# Designing a minibinder against an Oxalobacteraceae HPt domain-containing protein

Target sequence: MATVQPADQQFFARLAELNEKFAARLPSTMERLAALSQQLERAGEPGFDVAPAAGEVQAMLHTLAGSAATFGFRGLGHHARLLEQRLRVLRAFDVVAATEWQAWRAELDEYVRVAHRDPKSLG

Starting binder sequence: FDIIELAEDFLRAFYNGDFPSPEEMRELAELLIEFLERKEEDGDISEEAEELLEELRYIMNYQ

Folding the sequences together gives this model.
Amino acid sequence: MATVQPADQQFFARLAELNEKFAARLPSTMERLAALSQQLERAGEPGFDVAPAAGEVQAMLHTLAGSAATFGFRGLGHHARLLEQRLRVLRAFDVVAATEWQAWRAELDEYVRVAHRDPKSLG
Amino acid sequence: FDIIELAEDFLRAFYNGDFPSPEEMRELAELLIEFLERKEEDGDISEEAEELLEELRYIMNYQ
Repeated sequence: MATVQPADQQFFARLAELNEKFAARLPSTMERLAALSQQLERAGEPGFDVAPAAGEVQAMLHTLAGSAATFGFRGLGHHARLLEQRLRVLRAFDVVAATEWQAWRAELDEYVRVAHRDPKSLG
Repeated sequence: FDIIELAEDFLRAFYNGDFPSPEEMRELAELLIEFLERKEEDGDISEEAEELLEELRYIMNYQ
């Protein structure tokens, strides 16, 4: 028999509903991140402009890092912050080797893959 | 369950403009306020939580 007060049960049920709404949007968010990662396939090559795709990825990672914990996805948000921080470092330099861009992309792709499969497993 | 941590995470996201949905932002803020008001009414609220409740009320009254 539950001993939790009825008002607390309603609070947790309503919180779970908000968490589910956030989680329902994650597949489309991850699909967009994957598409942006593909647009960065040539990052580091002479003449390739990273700014449009990198800017959008940075904004999306920033939003995940800032809000995912409040919806019950603390690990998802933590790893988004780490990826965003590394991206800001890469974007701060005039010249960044393709190998550095692709190393970061590989970690972004892994984040997307894991988050798409099971966003709670990021811990 | 840590209501202080959740409220602090909410406020950080709010001030940084990081919520993707204004409606869900408002719903979460209202939920936090309702929870904290019940704890305040019951006399089961810390000074820290009272300060967070005041801040939550402030931002919701001026939005």

The site on this HPt domain-containing protein was mostly helical. Target Phe11, Leu15, Leu18, Phe22 and Phe71 offered nonpolar surface, accompanied by charged Arg14, Lys21, Arg25 and Arg74 and the stretch from His62 to Thr70. The 63-residue binder met it mainly through two helices and their connecting loop. All structures and binding outcomes here are predictions from modeled interfaces, not measurements.

## The second helix and the target's basic residues

When p.Glu27Leu was applied to the starting binder, predicted binding persisted about unchanged. Leucine kept the second helix against target Leu18 but gave up glutamate's salt bridge to target Lys21, which therefore seemed dispensable. The starting design remained the running best.

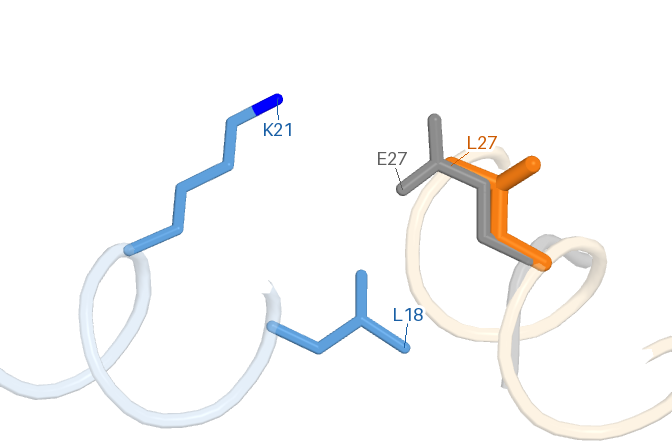
Binder p.Glu27Leu beside target Leu18 and Lys21, with the old side chain gray, the new one orange and target residues blue. In every panel, a dashed line is a polar contact in that particular model; the text counts only contacts that most of the models share.

The mutation p.Glu24Leu greatly strengthened predicted binding and became the running best. Glutamate had rested against target Lys21 and paired with Arg25; leucine kept the Lys21 contact and reached target Phe71. Binder Pro20 also settled against target Phe22 and Arg25, forming a backbone hydrogen bond to the latter. Covering this partly aromatic surface was probably worth more than the salt bridge.

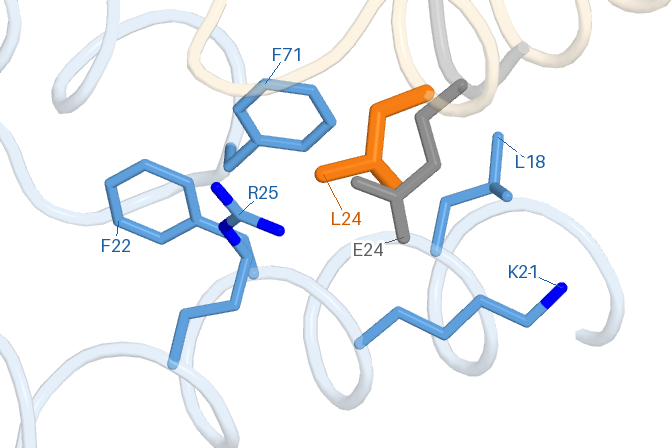
Binder p.Glu24Leu with target Leu18, Lys21, Phe22, Arg25 and Phe71.

With p.Glu34Ala, modeled binding stayed about where it was, and the mutation was not kept. Alanine lost the salt bridge to target Arg14 and had no lasting contact, while binder Leu24 picked up target Phe22. Exposed ion pairs often contribute little because water competes for both charges.

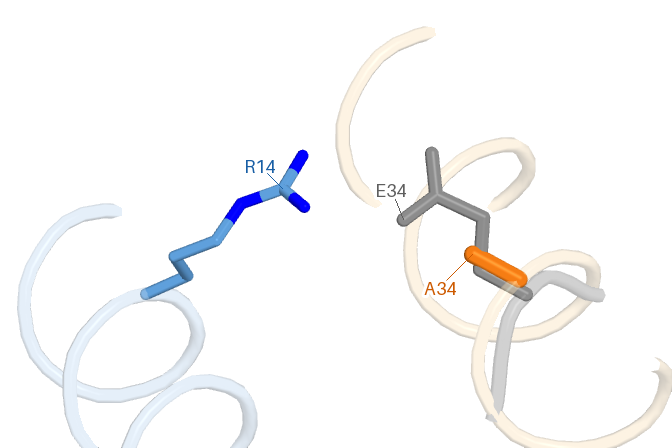
Binder p.Glu34Ala near target Arg14.

Versus the running best, p.Leu24Asp was predicted to be a far weaker binder, so leucine stayed. Aspartate formed salt bridges with target Lys21 and Arg25 but lost Phe71. The binder's loop also lost backbone hydrogen bonds to target Ser67 and Arg25, and its contact with target Phe22. As with the original glutamate, charge pairing seemed a poor substitute for nonpolar packing.

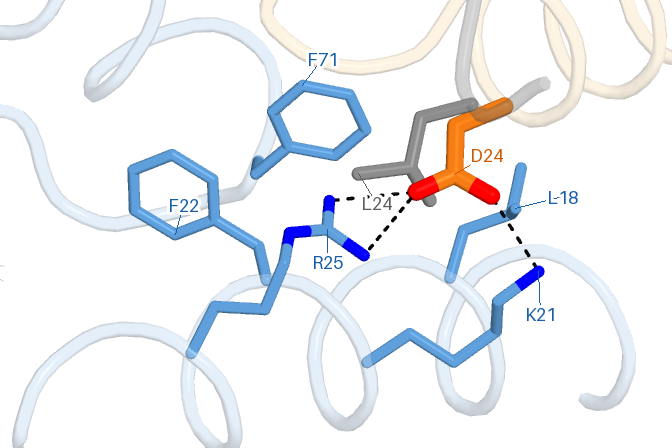
Binder p.Leu24Asp among target Lys21, Phe22, Arg25 and Phe71.

## Around target Phe11, Leu15 and Thr70

When p.Glu5Tyr was introduced in the first helix, computed binding held roughly level, and glutamate was retained. Tyrosine gave up the salt bridge to target Arg74 without finding a stable partner. Binder Leu24 gained target Phe22, while binder Asp9 lost its backbone hydrogen bond to target Thr70.

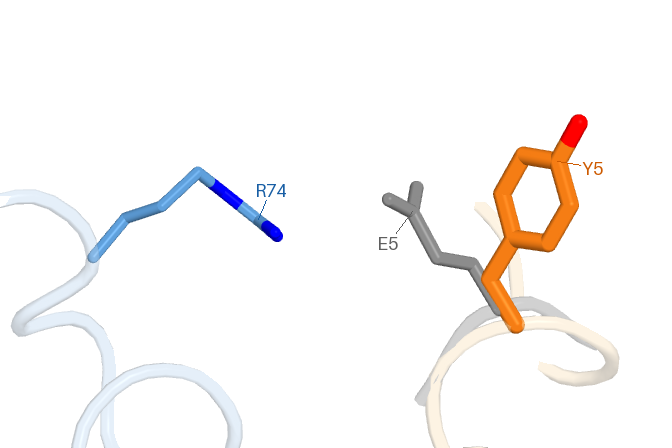
Binder p.Glu5Tyr near target Arg74.

The mutation p.Leu31Phe weakened predicted binding and was dropped. The ring touched target Phe11, Arg14 and Leu15, just as leucine had. Binder Phe1 and Arg38 gained contacts with target Leu15 and Phe11 respectively, but the Asp9 hydrogen bond to target Thr70 disappeared. The bulkier side chain may have shifted how the helices sat.

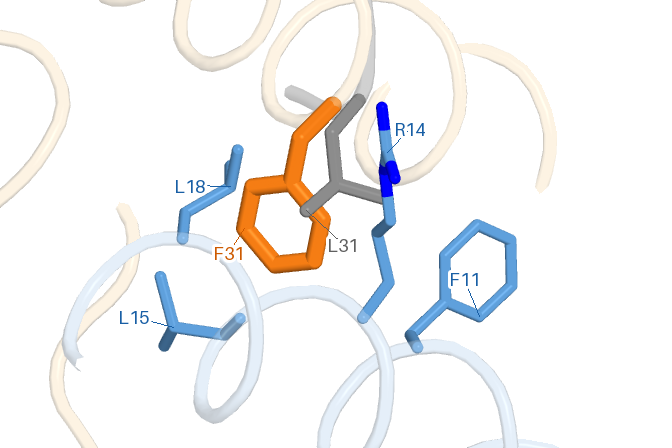
Binder p.Leu31Phe against target Phe11, Arg14, Leu15 and Leu18.

As for p.Phe35Met, modeled binding got worse, and phenylalanine stayed. Methionine still met target Phe11, and binder Phe1 gained target Leu15, but binder Asp9 left target Thr70 and binder Lys39 lost its salt bridge to target Asp8. A rigid ring probably braced against Phe11 better than a flexible chain.

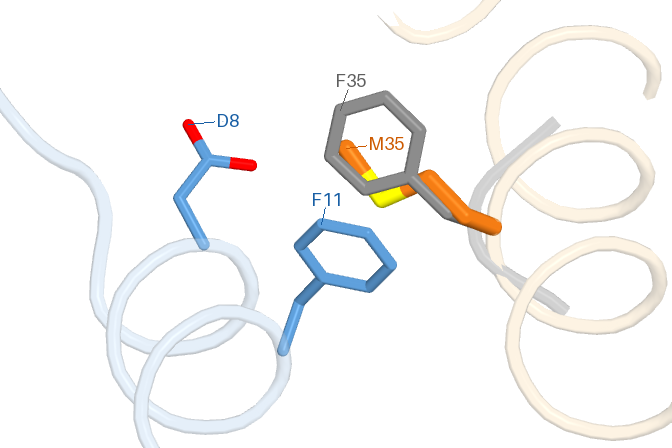
Binder p.Phe35Met with target Asp8 and Phe11.

Against the running best, p.Leu31Glu was predicted to bind about equally well and was not adopted. Glutamate still lay against target Phe11 and Arg14, trading Leu15 for a salt bridge to Arg14. Binder Asp9 lost target Thr70, and binder Leu24 gained target Phe22. The neighboring arginine may explain why a charge was tolerated here.

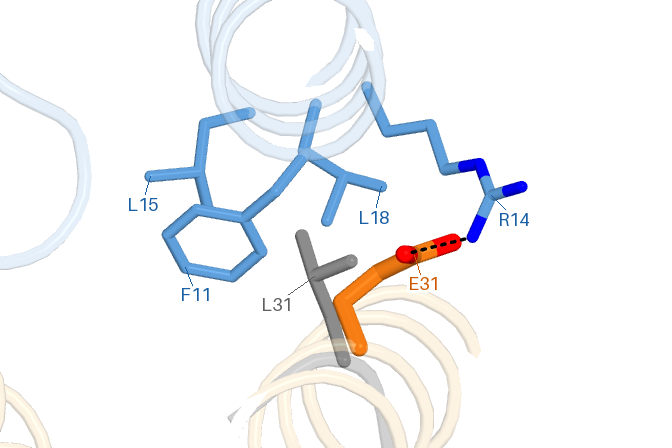
Binder p.Leu31Glu with target Phe11, Arg14, Leu15 and Leu18.

When p.Leu6Ile was applied, predicted binding weakened, so leucine remained. It had nestled against target Leu15 and Thr70, which isoleucine only grazed. Since the two residues are isomers, shape was the likely cause: isoleucine branches closer to the backbone.

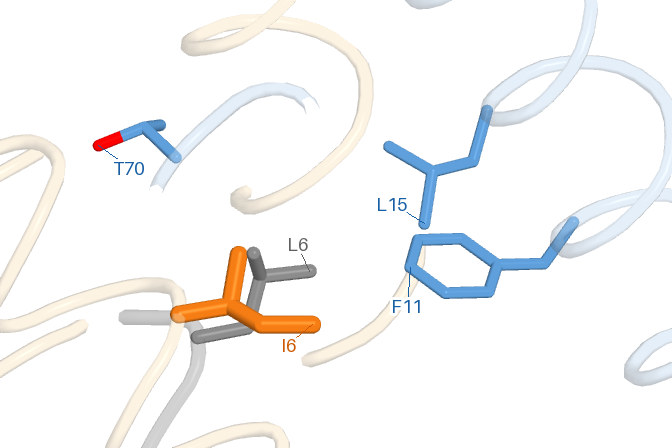
Binder p.Leu6Ile near target Phe11, Leu15 and Thr70.

## Side-chain size across the nonpolar face

The mutation p.Leu24Tyr lowered predicted affinity and was set aside. Tyrosine kept target Lys21 and Phe71, added Phe22 and Arg25, and hydrogen-bonded to the Lys21 backbone. However, binder Pro20 lost its hold on target Arg25, and binder Asp9 its hydrogen bond to target Thr70. The ring may have crowded the loop, suggesting that this position needed a nonpolar side chain of moderate size.

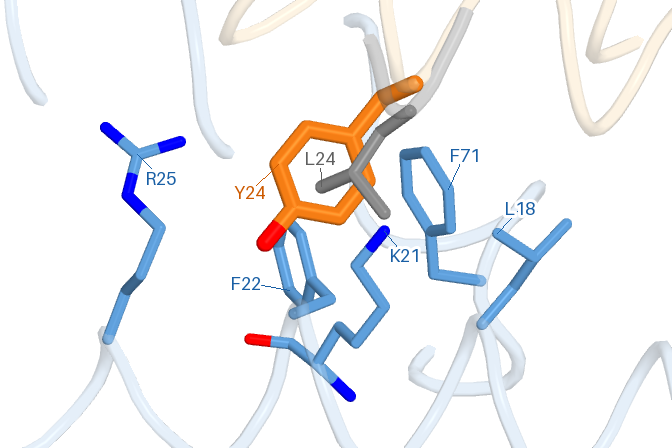
Binder p.Leu24Tyr among target Lys21, Phe22, Arg25 and Phe71.

For p.Leu31Val, computed binding stayed much the same, and leucine was kept. Valine still reached target Phe11, Arg14 and Leu15. Binder Asp9 lost target Thr70, a loss now seen in both neutral and weaker variants, so it could not explain the outcomes alone. Position 31 seemed to tolerate a smaller or acidic residue better than a ring.

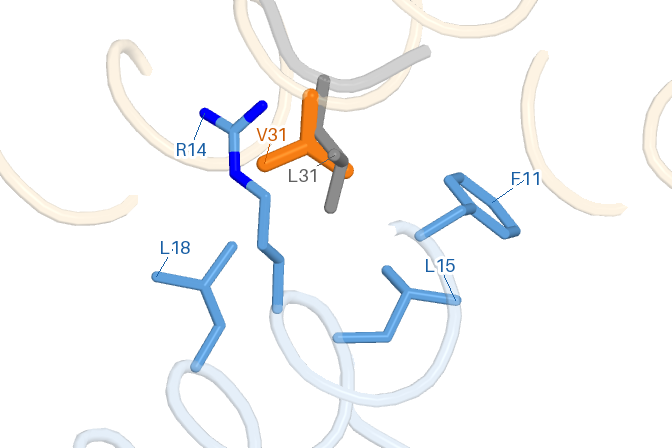
Binder p.Leu31Val against target Phe11, Arg14, Leu15 and Leu18.

Compared with the running best, p.Leu6Trp was a far weaker binder in the model and was discarded. Tryptophan still touched target Leu15 and Thr70. Binder Ala13 gained target Ser67, and binder Leu28 gained target Thr70 as Asp9 lost it. The contacts did not explain so large a drop, though together with isoleucine it suggested a space closely fitted to leucine.

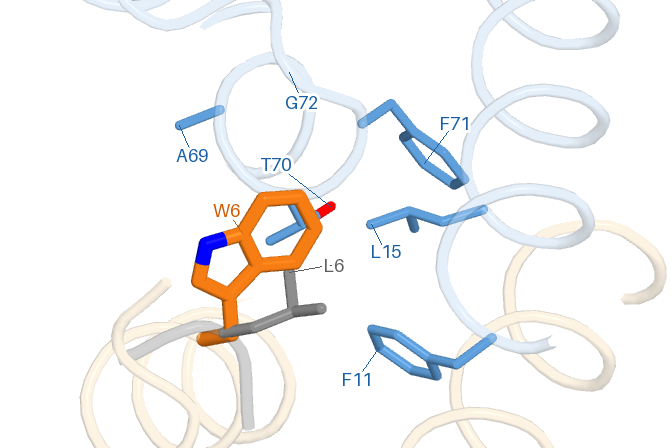
Binder p.Leu6Trp near target Phe11, Leu15, Thr70 and Phe71.

## The connecting loop and its flanking helices

When p.Asp18Gln was added, predicted binding strengthened greatly, giving a new running best. Aspartate had hydrogen-bonded to target His62 and rested against Gly66. Glutamine bonded to the His62 backbone, lay along target His62, Thr63 and Gly66, and kept the backbone hydrogen bond to target Ser67. Binder Asn16 gained a backbone hydrogen bond to His62, although binder Leu6 lost target Thr70. The longer, neutral amide probably seated the loop better, since it can donate a hydrogen bond where aspartate normally cannot.

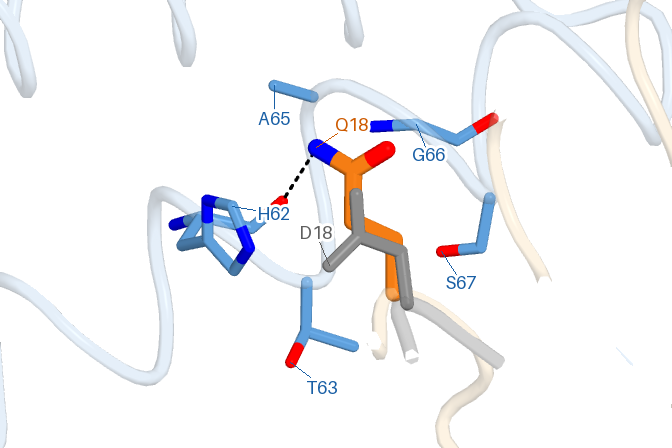
Binder p.Asp18Gln along target His62, Thr63, Ala65, Gly66 and Ser67.

The mutation p.Leu28Val weakened modeled binding and was not carried forward. Leucine had spanned target Leu18 and Phe71, whereas valine reached only Phe71. Binder Leu6 swapped target Leu15 for Thr70, and binder Gln18 lost target Thr63. Valine was probably too short to fill the space.

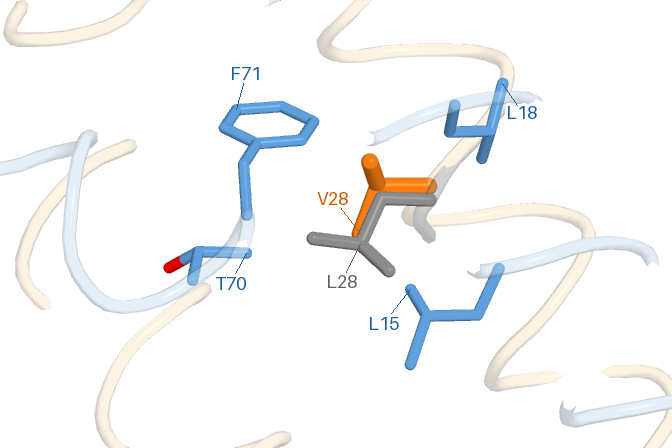
Binder p.Leu28Val with target Leu15, Leu18, Thr70 and Phe71.

Turning to p.Asp42Gln, predicted binding hardly moved, and aspartate stayed. This second-helix position had lacked a lasting partner; glutamine hydrogen-bonded to target Gln5, while binder Phe19 gained target Thr70. A polar bond to a loop at the site's edge apparently added little.

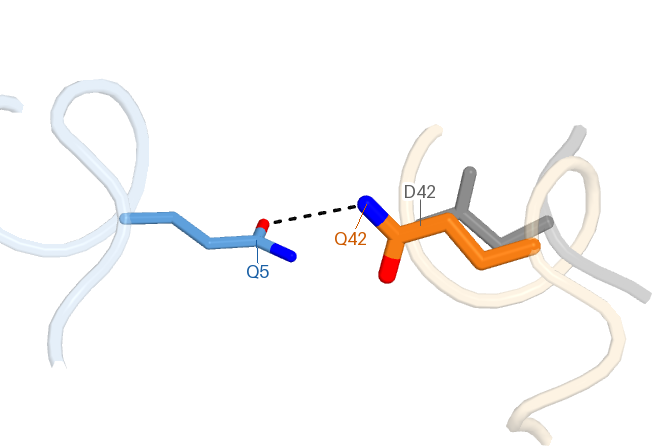
Binder p.Asp42Gln near target Gln5.

Versus the running best, p.Pro20Asp was predicted to be a comparable binder, and proline was retained. Aspartate kept target Thr63 but exchanged proline's packing with target Phe22 and Arg25, and its backbone hydrogen bond, for a salt bridge to Arg25. Binder Leu6 and Phe10 gained target Thr70, and binder Phe19 met target Ser67 as Gln18 lost its bond there. These changes seemed to cancel.

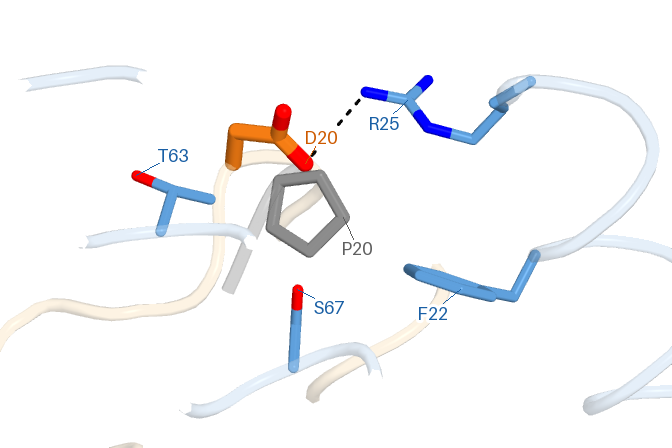
Binder p.Pro20Asp with target Phe22, Arg25, Thr63 and Ser67.

When p.Leu28Met was applied, computed binding remained about the same, so leucine stayed. Methionine preserved target Leu18 and Phe71 and added Leu15 and Thr70, which binder Phe19 also reached. Taken with valine, this suggested that spanning Leu18 and Phe71 mattered, while further reach brought no clear benefit.

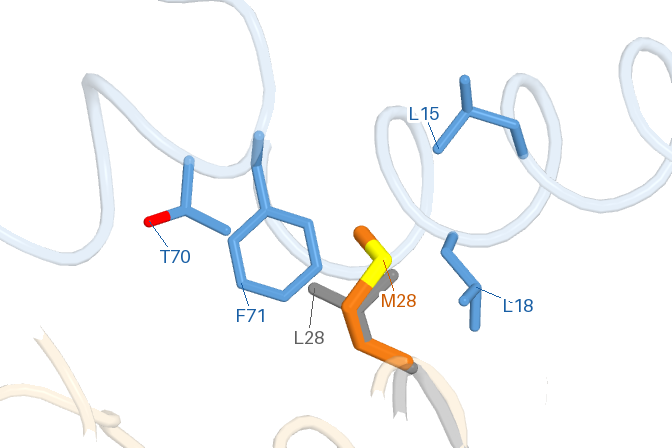
Binder p.Leu28Met among target Leu15, Leu18, Thr70 and Phe71.

The mutation p.Asp9Thr left predicted binding essentially unchanged and was not kept. Aspartate had by then only brushed target Thr70; threonine rested against target Ala69 and Thr70, and binder Phe19 again gained Thr70. Closer contact here seemed to matter little.

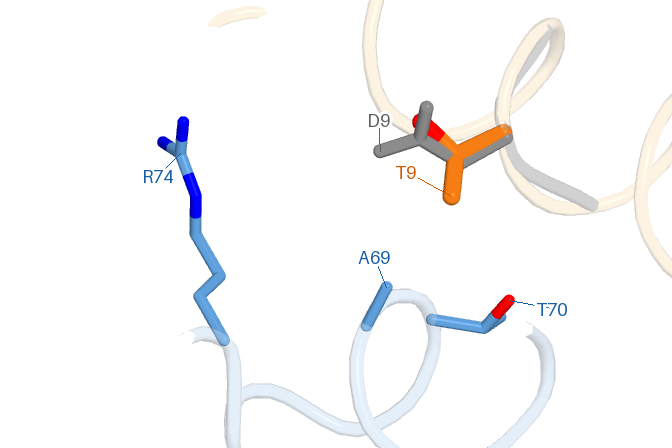
Binder p.Asp9Thr near target Ala69, Thr70 and Arg74.

## What the target wants from a binder

The best design overall carried p.Glu24Leu and p.Asp18Gln. It was predicted to bind far better than the start, with a confidently modeled interface.

Final binder sequence: FDIIELAEDFLRAFYNGQFPSPELMRELAELLIEFLERKEEDGDISEEAEELLEELRYIMNYQ

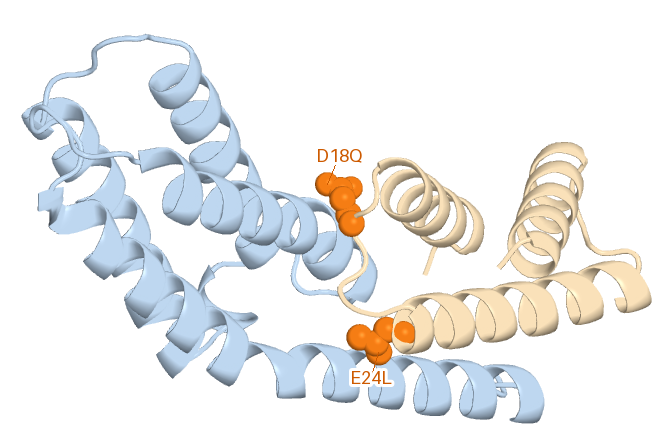
The final complex, with the target pale blue, the binder pale orange and side chains differing from the start as orange spheres.

The predictions favored a well-fitted nonpolar core with a hydrogen-bonded loop beside it. Binder position 24 did best with leucine against target Lys21, Phe22 and Phe71, and position 18 with glutamine along target His62 to Ser67. Binder position 6 preferred leucine against target Leu15, position 28 needed the reach of leucine or methionine across target Leu18 and Phe71, and position 35 preferred phenylalanine against target Phe11. Binder Phe1 and Phe19 also met the target's aromatic residues but were never varied.

The predictions argued against acidic residues at binder position 24, large rings at 6, 24 and 31, isoleucine at 6, valine at 28 and methionine at 35. Salt bridges from binder positions 5, 27 and 34 were individually expendable, and positions 9, 20 and 42 accepted the substitutions tried. Across this site, the models favored side chains that fitted over those that simply touched more of the target.